# Fitting a nanobody to a response regulator

A surface that sets acidic side chains beside a nonpolar patch asks two things of a binder: it must offer the charges partners as good as water, and cover the patch closely. The site on this response regulator from Paracoccaceae posed that problem for a nanobody (VHH). All structures and binding effects described here were computed, and only experiments could confirm them.

Target sequence: MKILVVEDNAIIGYDLVAMLEDWGYVAKGPLPSNEEALAEIAAFVPDAVILDIQLKGGVLSDPVADDLTRRGIPFLCLTGFDSDLYDQMPAFADVPHLEKPMGNEALRNAIQALLGSRCTCTAA

Starting nanobody: QVQLQESGGGLVQAGGSLRLSCAASGTNLYYSISGWYRQAPGKERELVAGIRSRDRTDYADSVKGRFTISRDNAKNTVYLQMNSLKPEDTAVYYCAVRSGFRGRGLEDMEYWGQGTQVTVSS

Numbering runs sequentially along each chain, not by an antibody scheme. In the starting model, the nanobody's CDR2 loop faced target D87 and D94, while CDR1 and CDR3 shared the nonpolar surface around target P96 and A113. Each round made substitutions in the incumbent, the best nanobody so far, and was judged against it.

## The rim around target P74 and A113

Round 1 tried R52T+R102Y+L106F. Binder R52 had formed a salt bridge with target D94. Binder R102 had hydrogen-bonded to the backbone of target G72 and S117 and touched P74 and R118, while binder L106 had no lasting contact.

The predicted gain was large, and the variant became the incumbent. T52 still rested against target D94, Y102 lay along target G72, I73 and P74, and F106 made no stable contact. Binder R54 gained contact with target V95 but lost its bond to the A93 backbone. Better packing may have outweighed the lost polar bonds, though no single substitution could be credited.

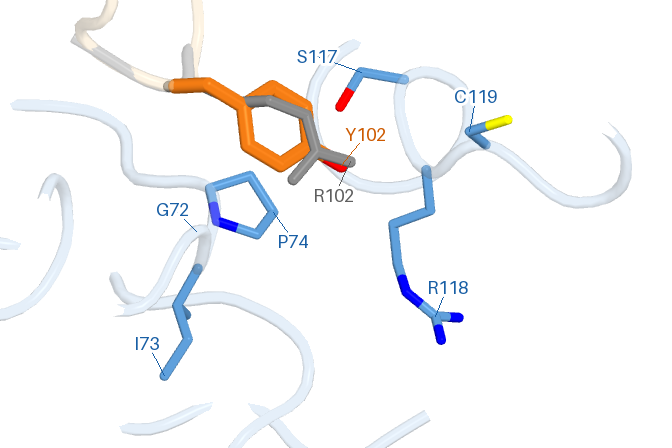
R102Y near target G72, I73 and P74, with the old side chain gray, the new one orange and target residues blue. These views use one predicted model apiece and draw its polar contacts as dashes; the text goes by what most predictions agree on, which may be fewer bonds.

Round 2 made Y31W+D108G. Binder Y31 had been lying against target P96 and A113, whereas binder D108 had no regular partner on the target. The pair came out ahead in the prediction and was kept. W31 also reached target A110, and binder R54 gained bonds to the backbone of target D87 and A93 while losing its packing against A93. The broader indole ring plausibly covered more nonpolar surface, but D108G may also have contributed.

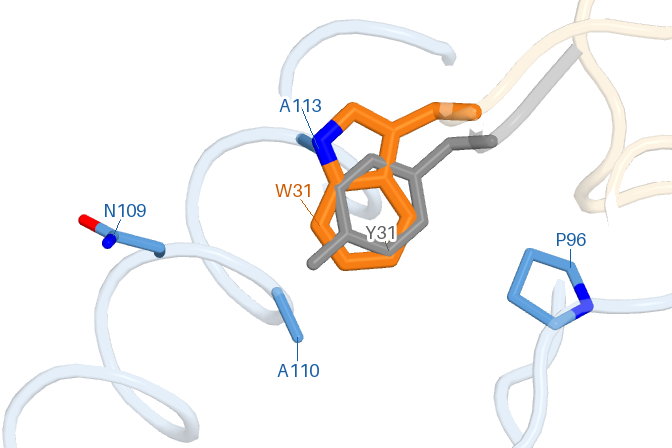
Y31W beside target P96, A110 and A113.

## CDR1 and the acidic patch

Round 3 introduced W31Y+R54D. Binder W31 had covered target P96, A110 and A113. Binder R54 had paired with target D87, hydrogen-bonded to H97 and nearby backbone, and lain across V95 and P96.

The combination was predicted to be severely damaging and was dropped. The variant could not be placed reliably on the target, so its contacts were unknown. A short, negative aspartate near target D87 could turn attraction into repulsion, although the return to tyrosine may have cost something too.

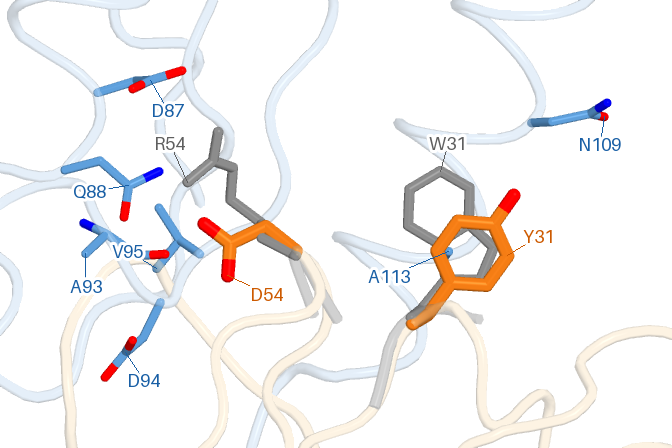
W31Y+R54D laid onto the incumbent's pose, near target D87, D94 and A113.

## CDR3 and the surface from target P74 to S117

Round 4 tested I33T+Y102R. Binder I33 had only grazed target D94. Binder Y102 had leaned on target G72, I73, P74 and S117, bonding to the backbone of the last.

This was predicted to be beneficial, and the variant took over as incumbent. T33 had no persistent contact, and R102 kept target P74 and the S117 bond. Elsewhere, binder R104 gained a salt bridge to target D66, binder F101 packed against target F75, and binder R54 against target D94. Since opposite exchanges at position 102 had each accompanied a predicted gain, the benefit may have come from the loops settling differently.

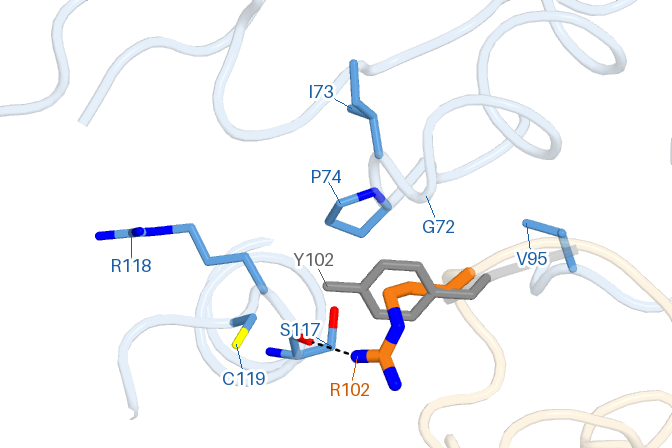
Y102R beside target G72, P74 and S117.

Round 5 combined F101Y+R102K. Binder F101 had sat in a pocket of target P74, F75, L76, P96, A113, L114 and S117, its backbone hydrogen-bonded to that of F75. Binder R102 had held target P74 and S117. A large predicted loss followed, with no dependable binding geometry. Both substitutions looked conservative, but a snug, mostly nonpolar pocket might have lacked room for even an added hydroxyl.

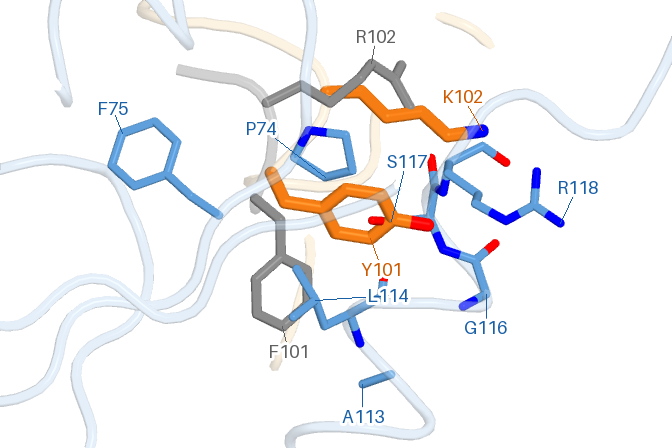
F101Y+R102K overlaid on the incumbent's pose, with target P74, F75, L114 and S117.

## Both sides of target P96

Round 6 brought T52Q+R54N+F101E. Binder T52 had touched target D94, and binder F101 had filled the pocket. In this incumbent, R54 bridged to target D87, hydrogen-bonded to S83, H97 and the A93 backbone, and ran along D94 through H97. The variant came out far behind in the prediction and had no trustworthy placement. Asparagine lacks arginine's reach and charge, and burying glutamate among nonpolar groups was probably costly.

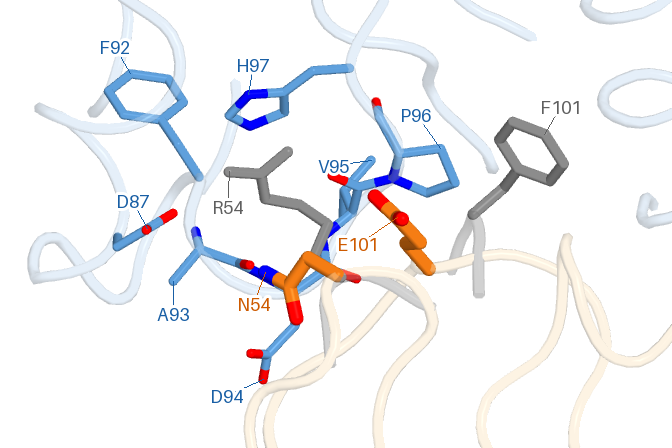
R54N and F101E on the incumbent's pose, with target D87, P96 and H97.

In round 7, R54L+F101V put aliphatic side chains in place of the partner of target D87 and the ring beside target L76. This was expected to hurt greatly, and no clear bound arrangement emerged. Hydrophobicity alone seemed insufficient: leucine cannot form a salt bridge, and valine fills much less space than phenylalanine.

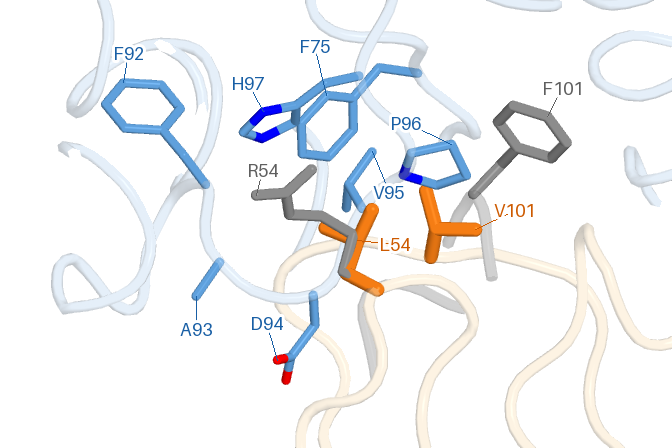
R54L+F101V on the incumbent's pose, near target F75, V95 and H97.

## The arginines of CDR3 and CDR2

Round 8 tried R102K+R104H. Binder R102 had touched target P74 and bonded to the S117 backbone. Binder R104 had paired with target D66 and rested on P90 and D94.

The change was predicted to be neutral, and the incumbent stayed. K102 and H104 preserved the packing but lost the hydrogen bond and the salt bridge. Those links perhaps added little, as often happens where water competes for polar groups. Tolerance of K102 here also cast suspicion on F101Y in round 5.

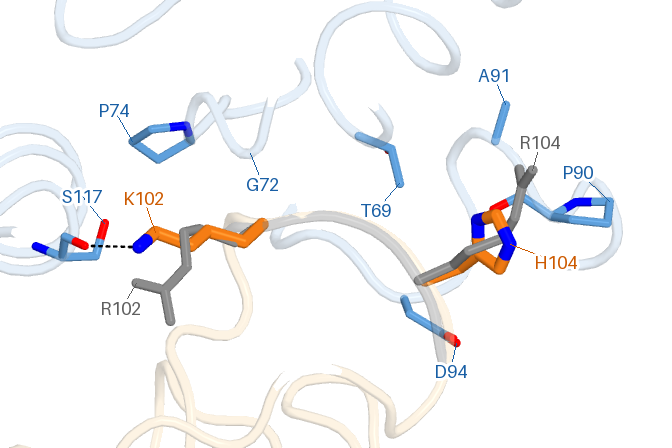
R102K+R104H near target P74, P90, D94 and S117.

Round 9 made R54W+R104G, replacing the arginines that had paired with target D87 and D66, respectively. It was predicted to be strongly deleterious, leaving the new contacts uncertain. Tryptophan probably could not reproduce arginine's spread of hydrogen bonds, while glycine gave up the side chain that had packed against target P90.

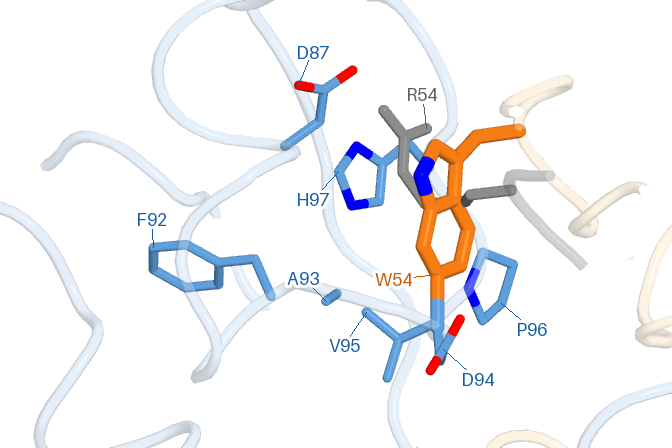
R54W among target D87, A93, D94 and H97.

## The nonpolar pocket and its neighbours

Round 10 tested W31I+F101L, exchanging the binder rings that had shared target P96 and A113. The predicted loss was large, and the model settled on no convincing complex. Smaller, branched side chains may have left gaps where flat rings had fitted.

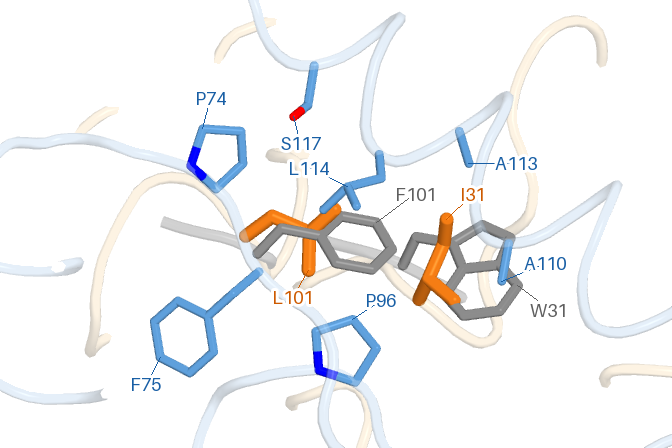
W31I+F101L near target P74, P96, A110 and A113.

Round 11 applied T52N+R54V+F101V to residues that had met target D94, target D87 and the pocket, respectively. The variant fell far behind in the prediction, without a reliable orientation. Valine was probably too short to reach the arginine's polar partners or to fill the pocket, and the part played by N52 could not be separated.

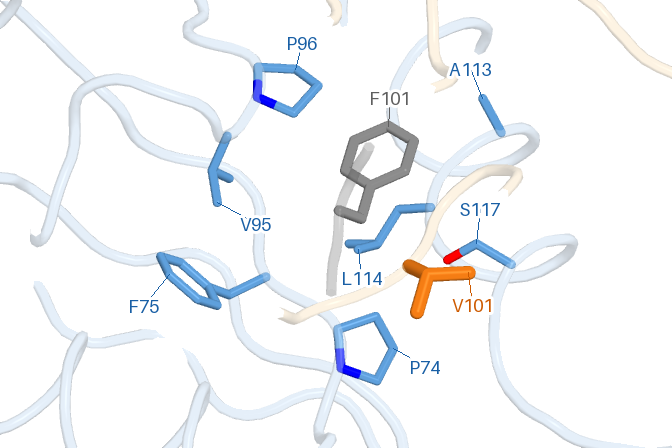
F101V laid onto the incumbent's pose, among target P74, F75, P96 and L114.

Round 12 introduced S99T+F101L. Binder S99 had touched and hydrogen-bonded to target S117, at the edge of the pocket holding binder F101. The pair was predicted to be highly damaging, and no contacts could be assigned. Leucine's presence in another large loss suggested that shape mattered here, though threonine's extra methyl might also have crowded the edge.

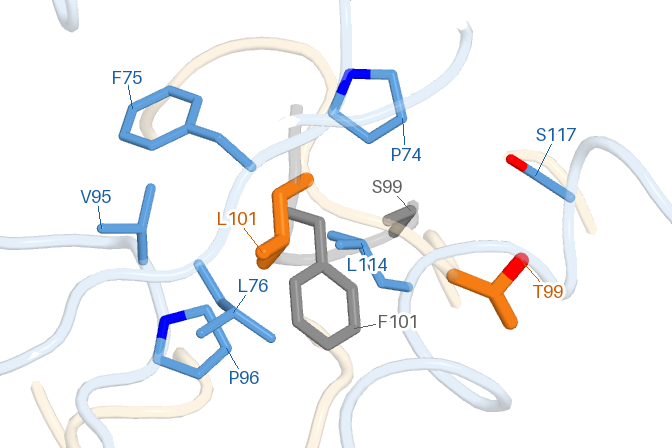
S99T+F101L beside target L76, L114 and S117.

Round 13 combined R56I+F101Y. Binder R56 had formed a salt bridge with target D94, while binder F101 had reached target L76 and L114. The substitutions were expected to hurt badly, and the binding mode was unresolved. The tyrosine hydroxyl may again have fitted poorly, now alongside the loss of a charge pair.

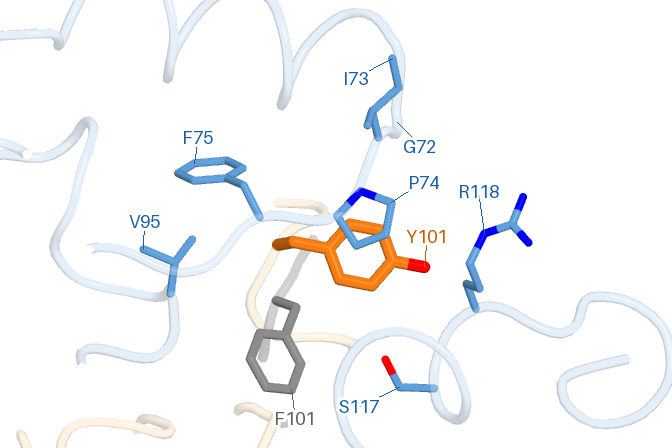
F101Y near target P74, F75 and S117.

## The target stretch from D87 to H97

Round 14 tried R54Y+R104T. Binder R54 had linked target D87 with H97, and binder R104 had spanned target D66, P90 and D94. The result was a large predicted loss with no credible placement. Removing positive charges from this acidic surface was a likely cause, and tyrosine offers fewer hydrogen-bond donors than arginine.

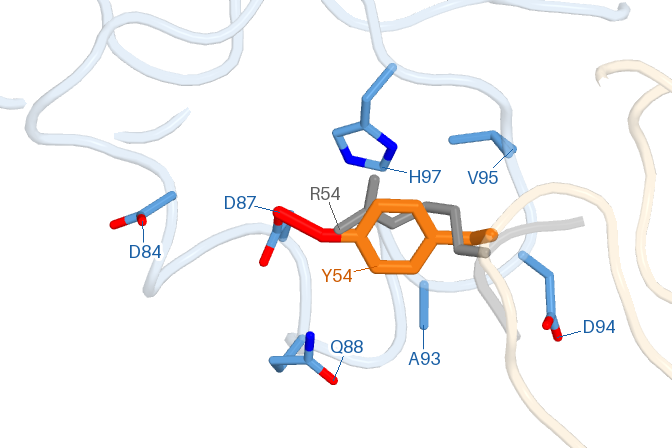
R54Y beside target D84, D87, D94 and H97.

Round 15 made R54S+G100F+F101L. Besides the partner of target D87 and the pocket ring, it altered binder G100, which had brushed target D94, V95 and P96. It was predicted to be severely deleterious, and the geometry remained uncertain. Serine and leucine probably left space unfilled, while a ring at position 100 may have crowded the target loop.

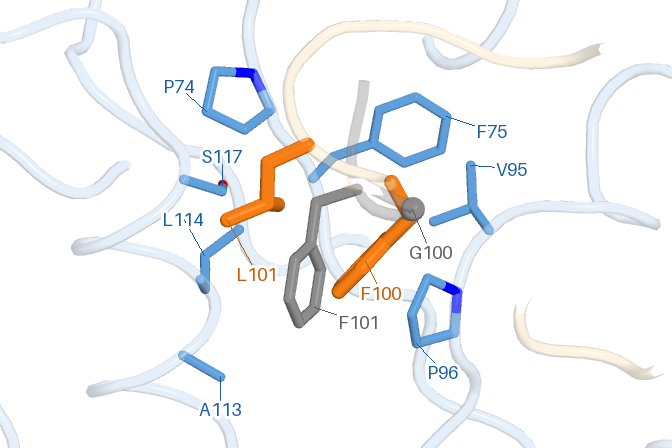
G100F and F101L on the incumbent's pose, near target F75, V95 and P96.

In round 16, R54Q+R56Y replaced the CDR2 arginines that had bridged to target D87 and D94. The variant came out far behind in the prediction, with no well-defined complex. Glutamine and tyrosine can both form hydrogen bonds, so polarity without positive charge appeared to be a poor substitute.

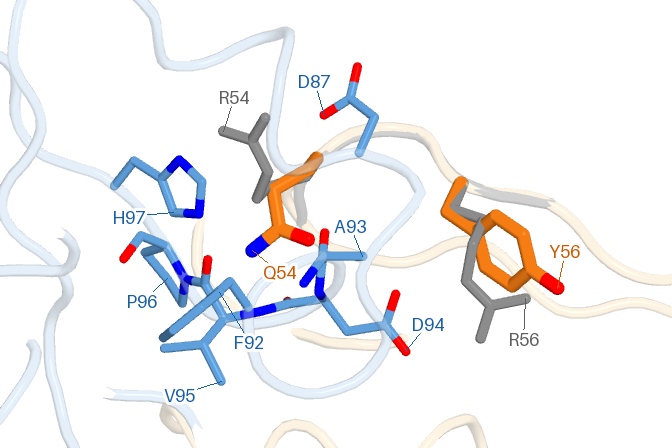
R54Q+R56Y overlaid on the incumbent's pose, with target D87, D94 and H97.

## The CDR3 approach to the pocket

Round 17 tested W31I+G100Y+F101I. Binder W31 and F101 had both covered target P96 and A113, with binder G100 skimming P96. The set was expected to hurt substantially and gave no interpretable contacts. A new ring at position 100 apparently could not make up for those removed.

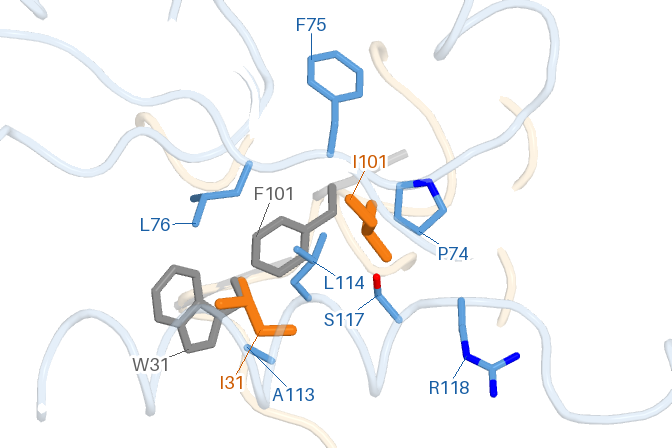
W31I and F101I on the incumbent's pose, near target L76, A113 and L114.

Round 18 applied S99E+G100V+F101E to the stretch that had bonded to target S117, passed close to V95 and filled the pocket. It was predicted to be very damaging, and the nanobody could not be positioned with confidence. Burying a carboxylate was a likely penalty, and valine may have restricted a backbone shape that glycine allowed.

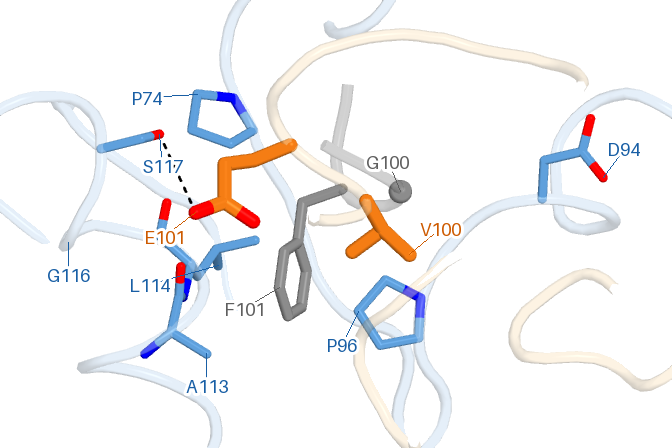
G100V and F101E beside target P74, D94, P96 and L114.

## The whole interface

The best design was the incumbent from round 4, which came out far ahead of the start in the prediction and had a confidently modelled interface. It carried Y31W+I33T+R52T+L106F+D108G, with position 102 back at arginine.

Final nanobody: QVQLQESGGGLVQAGGSLRLSCAASGTNLYWSTSGWYRQAPGKERELVAGITSRDRTDYADSVKGRFTISRDNAKNTVYLQMNSLKPEDTAVYYCAVRSGFRGRGFEGMEYWGQGTQVTVSS

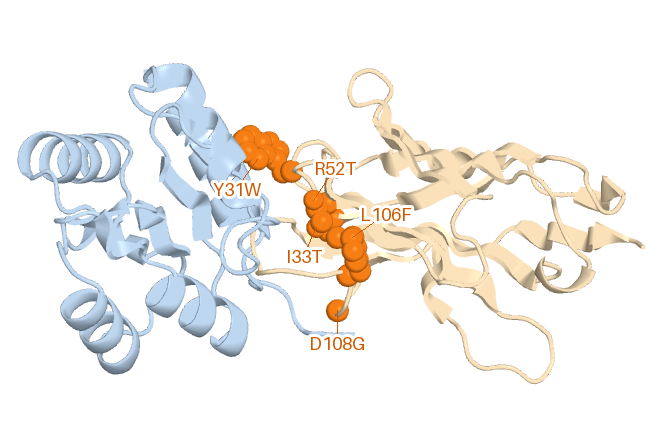
The final complex, with the target pale blue, the binder pale orange and side chains that differ from the start as orange spheres.

The predictions favored two anchors on the binder: phenylalanine at 101, fitting the nonpolar pocket while its backbone paired with target F75, and arginine at 54, reaching target D87, S83 and H97. Neither was changed alone, but every variant that replaced either suffered a large predicted loss.

Around them, the favored binder had a broad ring at 31 over target P96, A110 and A113, and a serine at 99 against target S117. Its T52, S53, R56 and G105 backbone gathered around target D94. Binder positions 102 and 104 accepted some variety, and direct contacts did not explain any role for the substitutions at 33, 106 and 108.

The predictions argued against neutral or acidic residues at 54 and against aliphatic, acidic or hydroxyl-bearing residues at 101. Bulk at 100 was also suspect, although it was tried only when F101 was replaced as well.